# Substitutions in a minibinder against a Salinicola universal stress protein

The target is a universal stress protein from Salinicola, possibly a single domain of it. Its binding site combines a β-strand, neighbouring helices and loops rich in hydrophobic residues.

Target sequence: MTQTYLVGVDGSEGSARAARFAAERAKTMPAKLVVLYVIDWSPYKIYTAQEADSRSADRKREMAEVDTRIMQPLLAGLMQEGADVSGEIRYGHPSRLLIDYAKEISADEIYVGRQGRSPLNLIFGSTTSHLVQVSPIPVMVVP

Starting minibinder, 82 residues: MPKKFKFKKKVFEALRELVKEYEENPEDEEVLIKKIAKKYNIDYSEFIKLLKILDSDFPVYIWPEGPKDYITLEVLDFNFDF

Computed backbone of the complex, before any changes:
Amino acid sequence: MTQTYLVGVDGSEGSARAARFAAERAKTMPAKLVVLYVIDWSPYKIYTAQEADSRSADRKREMAEVDTRIMQPLLAGLMQEGADVSGEIRYGHPSRLLIDYAKEISADEIYVGRQGRSPLNLIFGSTTSHLVQVSPIPVMVVP
Amino acid sequence: MPKKFKFKKKVFEALRELVKEYEENPEDEEVLIKKIAKKYNIDYSEFIKLLKILDSDFPVYIWPEGPKDYITLEVLDFNFDF
Repeated sequence: MTQTYLVGVDGSEGSARAARFAAERAKTMPAKLVVLYVIDWSPYKIYTAQEADSRSADRKREMAEVDTRIMQPLLAGLMQEGADVSGEIRYGHPSRLLIDYAKEISADEIYVGRQGRSPLNLIFGSTTSHLVQVSPIPVMVVP
Repeated sequence: MPKKFKFKKKVFEALRELVKEYEENPEDEEVLIKKIAKKYNIDYSEFIKLLKILDSDFPVYIWPEGPKDYITLEVLDFNFDF
């Protein structure tokens, strides 16, 4: 039975490293790798219907930009290296969506990257810290 | 030679609040760590140990399966396939 890995990416170098690490592990198992880019809509507030219509057009442009500039180049590189990989772009709350999508696709493991560096610094974002607290399946944090 | 560590779940609750407070109201990191450790009644050295493990140069594998009140971390240095 082929396993399925899920990696969360956000366009950062850390998330790209996590995706490459997950892809290498997926090749050796073997496993399928699903790359999820979550566009965080947490900063958005409730809007009127008119504002929601304008926001819908903005969201379509944003999804196309993410797909063209981030997702497709990432997937192409991973496929060129031999990985069985697919991509998904969703709007939502990042940590909740990662857990919910992992359940939807019956993922066996979740991969996330680490941000930045500093002495005694908080290298986790709110997404990663929540995920490692509550994930029902193993989480790999990739440096 | 993988190494496994266990931490009570409340230490991860404290971690989550520490991250939130740092993002909202950045202060000196040591001050925030001590404040949150005191709030959650967590030994400061234990909290620092968790933070240093998570800052590892190697991948860290976090298992949800373990004793009810614990989360297990494994640092994957070399030969983690064995």

At the start, the binder's first helix lies against the target between L122 and Q133. Its second strand pairs with the target's strand, with backbone hydrogen bonds from binder V60 and I62 to target V141 and V139. Binder prolines P59 and P64 flank this pairing.

All structures here are computed models of the complex, and all outcomes are predictions drawn from them rather than measurements. Each trial makes substitutions in the running best binder and is compared with it.

## Trial 1: E29→N

E29→N, applied to the starting design, yields a binder with about the same predicted affinity. In the binder's second helix, E29 hydrogen-bonds to target S118, whereas asparagine rests against target L120. Binder D55 also loses contact with target I123. The S118 bond appears replaceable, but the starting design remains the running best.

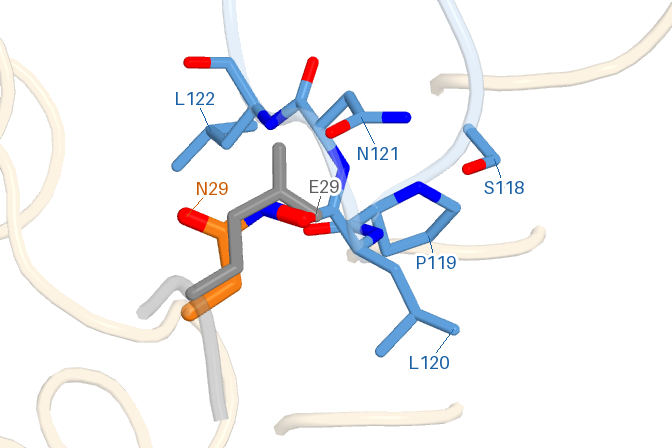
E29→N beside target S118 through L122, with the old side chain in gray, the new one in orange and target residues in blue. The close-ups each come from a single predicted structure, whose polar contacts are dashed; the text goes by what most predictions agree on, which may be fewer bonds.

## Trial 2: L54→H and F58→I

The L54→H, F58→I variant's predicted binding underperforms the running best. Binder L54, in the third helix, lies against target F124 and hydrogen-bonds through its backbone to target R114, while binder loop residue F58 only grazes target P143. The variant cannot be placed reliably on the target. A polar histidine may suit F124 less well than leucine does, but either substitution could be responsible.

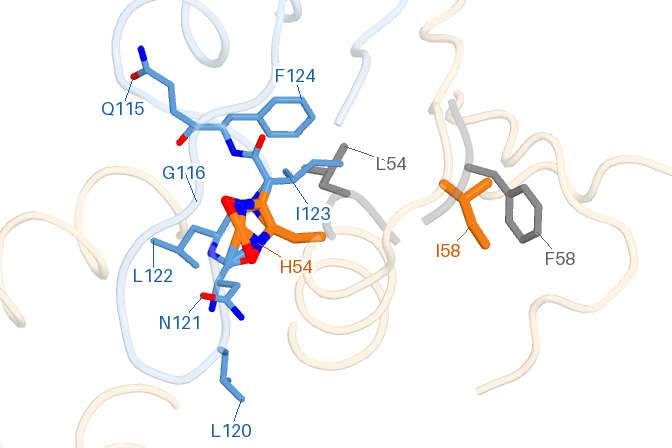
L54→H and F58→I, with target Q115, G116 and L120 through F124.

## Trial 3: P59→L

With P59→L under evaluation, the resulting binder is predicted to be far looser than the running best. Binder P59 nestles against target F21, M140 and P143 just before the paired strand, and the leucine variant has no dependable bound model. Leucine is also hydrophobic, so what probably matters is proline's compact ring or its restraint on the backbone.

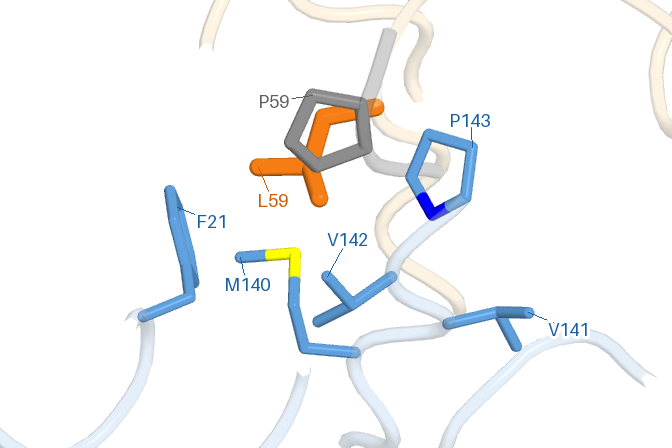
P59→L among target F21 and M140 through P143.

## Trial 4: F12→I and P64→Y

The modelled interaction of the F12→I, P64→Y variant loses a great deal of strength. Binder F12, in the first helix, contacts target V132 and Q133, and binder P64 fits against the target's P136–P138 loop. How the variant would sit is uncertain. Tyrosine may be too bulky for that loop, although its effect cannot be separated from the loss of the phenylalanine.

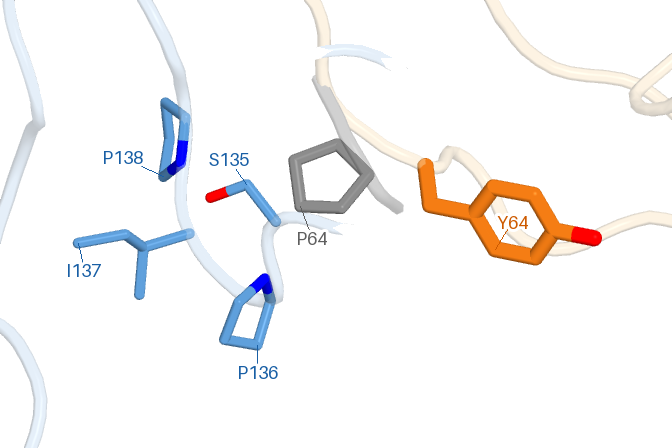
P64→Y near target S135 through P138, with the variant laid onto the earlier design's pose.

## Trial 5: I62→L

After I62→L, the predicted affinity is lower. Binder I62 pairs its backbone with target V139 and sets its side chain against target V132. No trustworthy pose emerges with leucine. Since the two residues are isomers, shape is the likely issue: isoleucine branches at the β-carbon, which favors an extended strand, while leucine branches farther out.

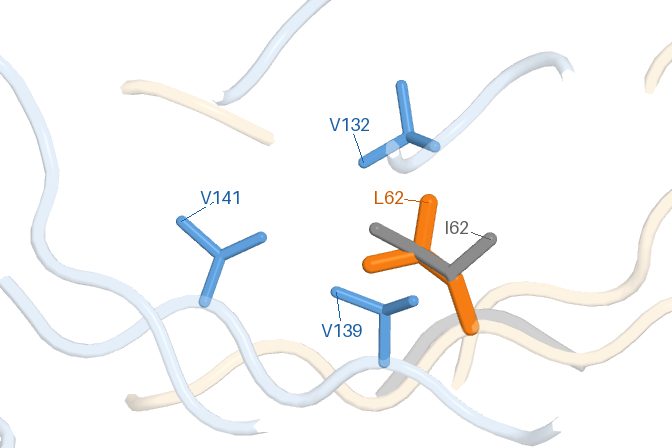
I62→L with target V132, V139 and V141.

## Trial 6: L15→R and K52→R

L15→R and K52→R, applied together, are predicted to yield a looser binder. Binder L15, in the first helix, touches target F124, while K52, in the third, has no lasting target contact. The variant's placement is unresolved. Putting a charge into a hydrophobic contact seems more costly than exchanging lysine for arginine, but neither is tested alone. The starting design still stands.

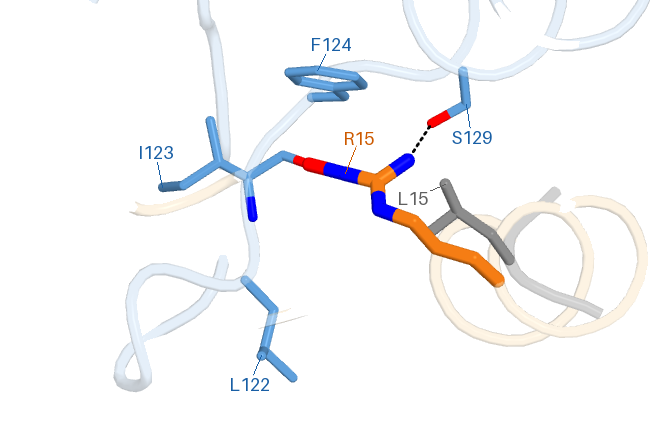
L15→R near target L122, I123, F124 and S129.

## Trial 7: R16→Y

The R16→Y variant's computed binding outperforms the running best by a wide margin. From the binder's first helix, arginine hydrogen-bonds to target H130 and Q133 and leans on H130. Tyrosine gives up those bonds and lies across target S129, H130 and Q133, while binder Y22 gains contact with target L120. A rigid ring plausibly covers this helix surface better than a flexible, charged chain. R16→Y is carried forward.

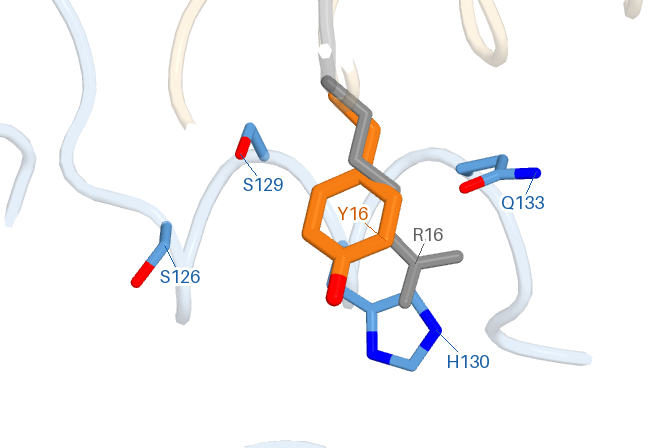
R16→Y against target S126, S129, H130 and Q133.

## Trial 8: F58→Y

Next comes F58→Y, and the resulting binder is expected to be about as tight as the running best. Either ring only brushes target P143, so the added hydroxyl seems to have little to do. Elsewhere, binder L18 gains contact with target L122 as binder Y22 leaves target L120. F58 is retained.

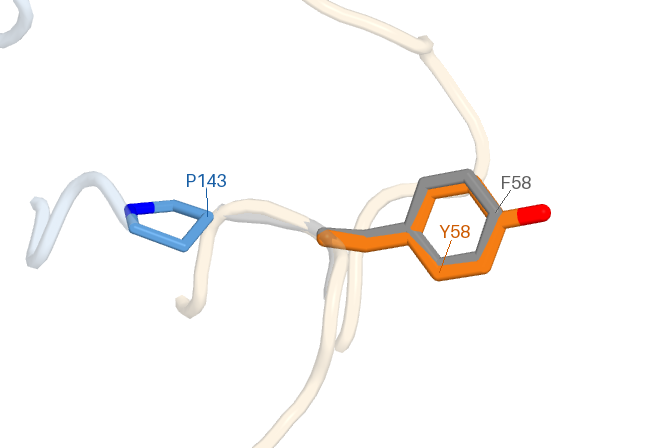
F58→Y beside target P143.

## Trial 9: Y61→L and P64→R

The interaction made by the Y61→L, P64→R variant loses much of its predicted strength. Binder Y61, on the paired strand, hydrogen-bonds to target E109 and contacts E109, P138 and M140, while binder P64 meets target P136. The variant has no reliable pose to inspect. Losing the tyrosine contacts, the proline's shape or both could explain the drop.

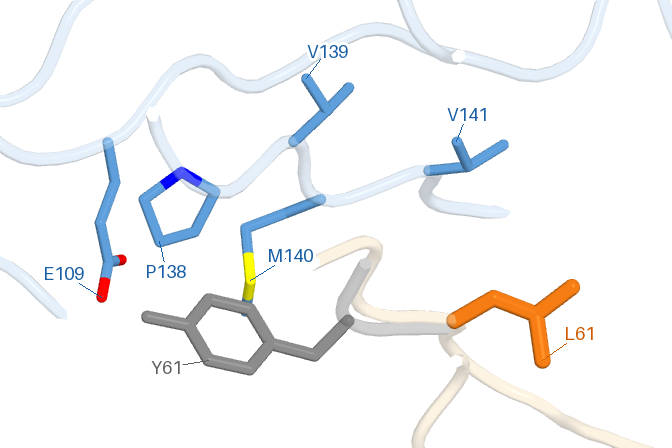
Y61→L with target E109 and P138 through V141.

## Trial 10: Y16→F and Y61→R

After Y16→F and Y61→R, the computed affinity is lower. Binder F16 still covers target S129 and H130 but no longer reaches Q133. Binder R61 keeps contact with target P138 and M140 and forms a salt bridge with E109, yet also approaches the positive target R25. Binder P64 adds contact with target I137 and P138. Charge repulsion or the missing hydroxyl at position 16 may outweigh these gains, and neither substitution is kept.

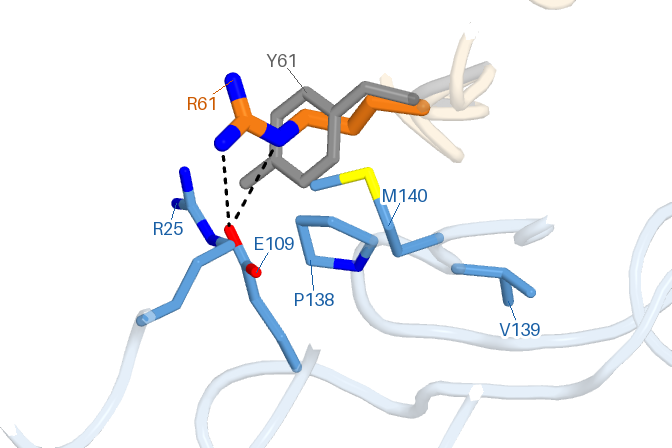
Y61→R near target R25, E109, P138 and M140.

## Trial 11: Y70→T

Y70→T, applied to the running best, yields a tighter binder in the prediction. Position 70 is in the binder's third strand, where neither residue holds a contact with the target. Binder P64 gains contact with target I137 and P138, but it also does so in trial 10, so contacts alone do not explain the result. Threonine's preference for strands may help indirectly. Y70→T joins R16→Y.

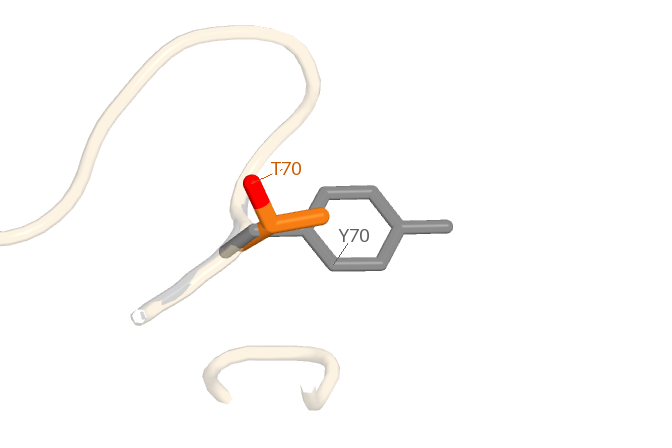
Y70→T, with no target residue close enough to be drawn.

## Trial 12: F12→A and Y61→L

The F12→A, Y61→L variant's predicted binding parallels the running best. Binder A12 still touches target V132 and Q133, and binder L61 keeps target P138 and M140 while losing E109. Binder I62 gains target V141, but binder V19 leaves target G125, and binder E23 and E29 lose hydrogen bonds to the target backbone.

Neither aromatic ring looks indispensable, though opposing effects could cancel. This also makes P64→R the likelier problem in trial 9. The running best is unchanged.

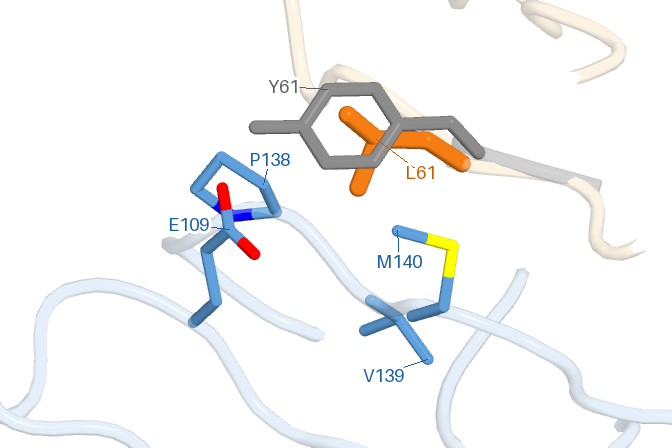
Y61→L beside target E109, P138, V139 and M140.

## Trial 13: Y61→L and I62→V

Here Y61→L is evaluated with I62→V, and the resulting binder is predicted to be tighter than the running best. Binder L61 retains target M140 but gives up E109 and P138. Binder V62 preserves both the contact with target V132 and the backbone pairing with V139, while binder L15 loses target F124.

The contacts offer no obvious reason for the gain. Valine keeps the β-branching that leucine lacks in trial 5, and the smaller pair may let the strand settle better. Neither can be credited alone, and both are carried forward.

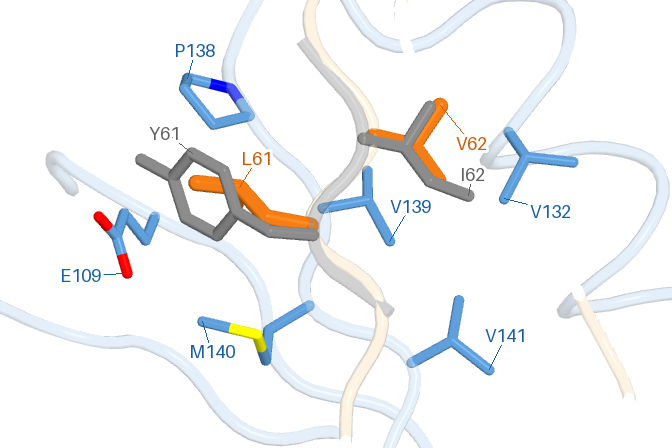
Y61→L and I62→V with target E109, V132 and P138 through V141.

## Trial 14: K9→D

The K9→D variant's modelled interaction loses strength against the running best. Binder K9, in the first helix, just reaches target Q133. Aspartate makes no persistent contact, and binder Y16 loses touch with target S126. So marginal a lysine contact hardly explains the loss, and aspartate's poor helix propensity may contribute. K9 stays.

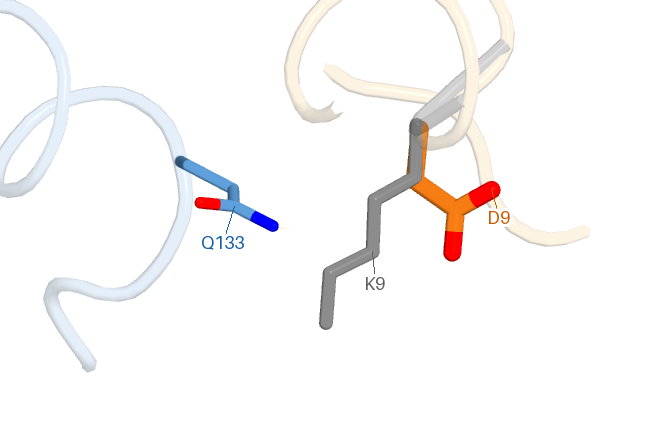
K9→D near target Q133.

## Trial 15: E13→K

After E13→K, the expected affinity is about the same. Both side chains extend from the binder's first helix to rest on target Q133. That partner is neutral, which may be why reversing the charge matters little. E13 is retained.

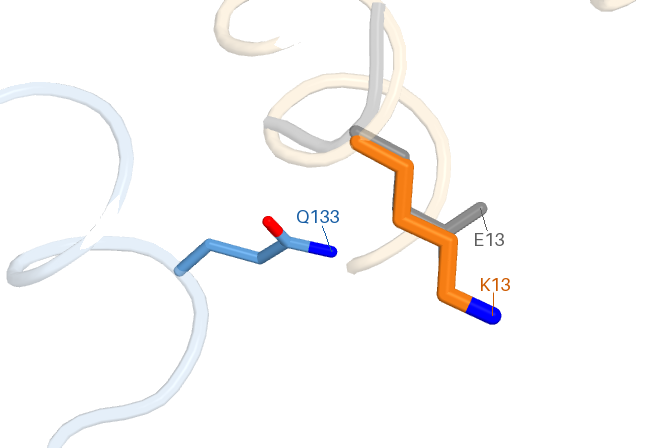
E13→K beside target Q133.

## Trial 16: Y16→N

Y16→N, applied to this binder, is predicted to loosen binding. In the running best, binder Y16 covers target S126, S129 and H130. Asparagine hydrogen-bonds to target S129, Q133 and the backbone of H130, but keeps close packing only with H130. The new bonds apparently cannot replace the ring's coverage, perhaps because polar groups must shed water to form them.

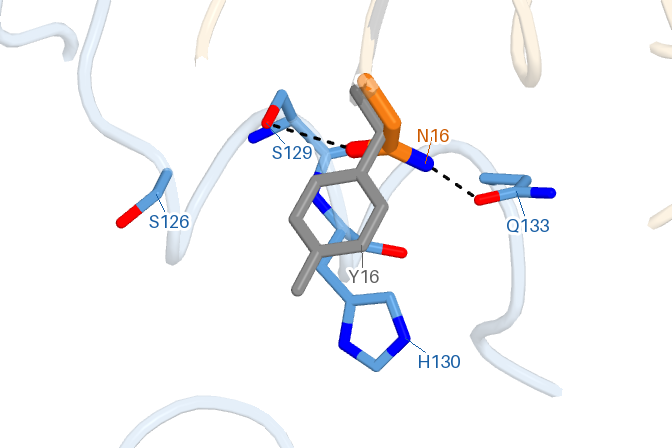
Y16→N with target S126, S129, H130 and Q133.

## Trial 17: Y16→Q

The Y16→Q variant's predicted binding falls far below the running best. Glutamine touches only target H130, with neither tyrosine's spread nor asparagine's hydrogen bonds, although binder L15 regains target F124. With arginine, asparagine and glutamine all trailing tyrosine, broad aromatic packing is the likeliest advantage here. Y16 stays.

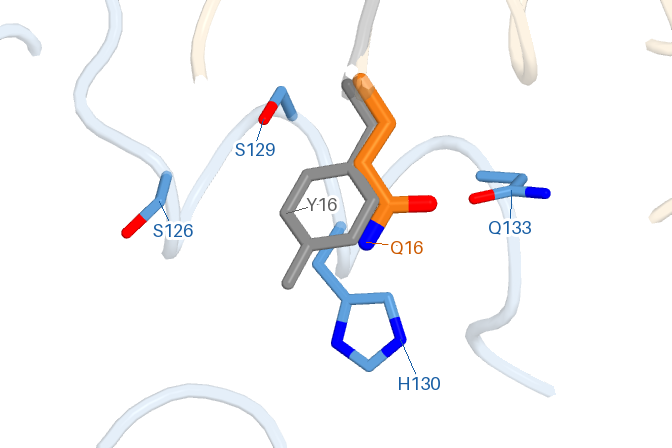
Y16→Q with target S126, S129, H130 and Q133.

## Trial 18: D55→N

The interaction made by the D55→N variant roughly keeps the predicted strength of the running best. Binder D55, in the third helix, has a salt bridge and a backbone hydrogen bond with target R114. Asparagine instead bonds to the backbone of target L122 and lies against L122 and F124, while binder L15 regains F124. The two arrangements seem to balance, and D55 is retained.

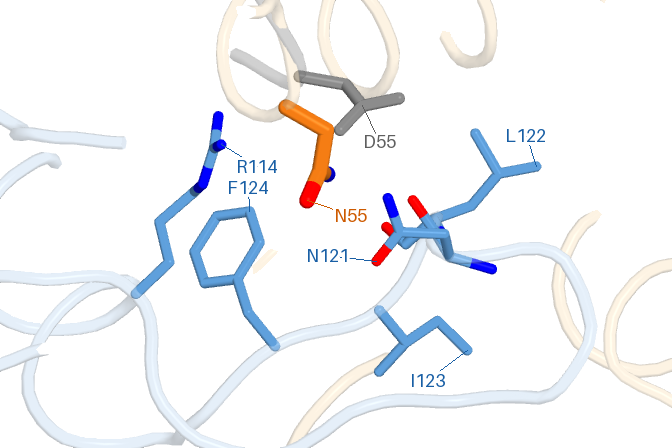
D55→N near target R114 and N121 through F124.

## The overall best: R16→Y, Y61→L, I62→V and Y70→T

The best design carries these four substitutions. It is predicted to bind far more tightly than the start, and its interface is modelled with confidence.

Final sequence: MPKKFKFKKKVFEALYELVKEYEENPEDEEVLIKKIAKKYNIDYSEFIKLLKILDSDFPVLVWPEGPKDTITLEVLDFNFDF

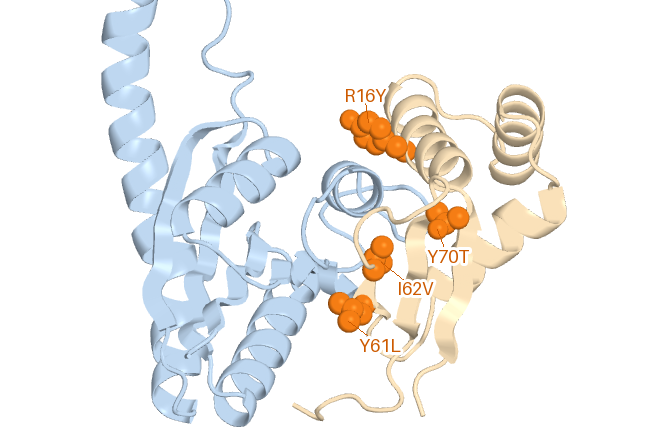
The whole final complex, with the target in pale blue, the binder in pale orange and side chains that differ from the start as orange spheres.

## What this target wants from a binder

The predictions favor a helix that covers the target's S126–Q133 surface, with tyrosine at binder position 16 providing the largest gain. Nearby, hydrophobic binder residues V19 and L54 meet target F124. Keeping binder positions 15 and 54 nonpolar looks prudent, though the evidence comes from paired substitutions.

They also favor a strand paired with target V139 and V141, with a β-branched residue at binder position 62 against target V132. Leucine at 61 with valine at 62 is the best combination tried. On either side, binder P59 fits against target F21, M140 and P143, and binder P64 against the P136–P138 loop. Threonine is preferred to tyrosine at binder position 70, away from the interface. Binder F80 and F82 also contact target F21 in the final model, but are untested.

Binder positions 13, 29, 55 and 58 tolerate the substitutions tried. The predictions argue against nonaromatic polar side chains at 16, leucine at 59 or 62, aspartate at 9 and, less certainly, bulky replacements for P64 or arginine at 61. Overall, they favor well-fitted packing and residues suited to the local backbone over additional side-chain hydrogen bonds.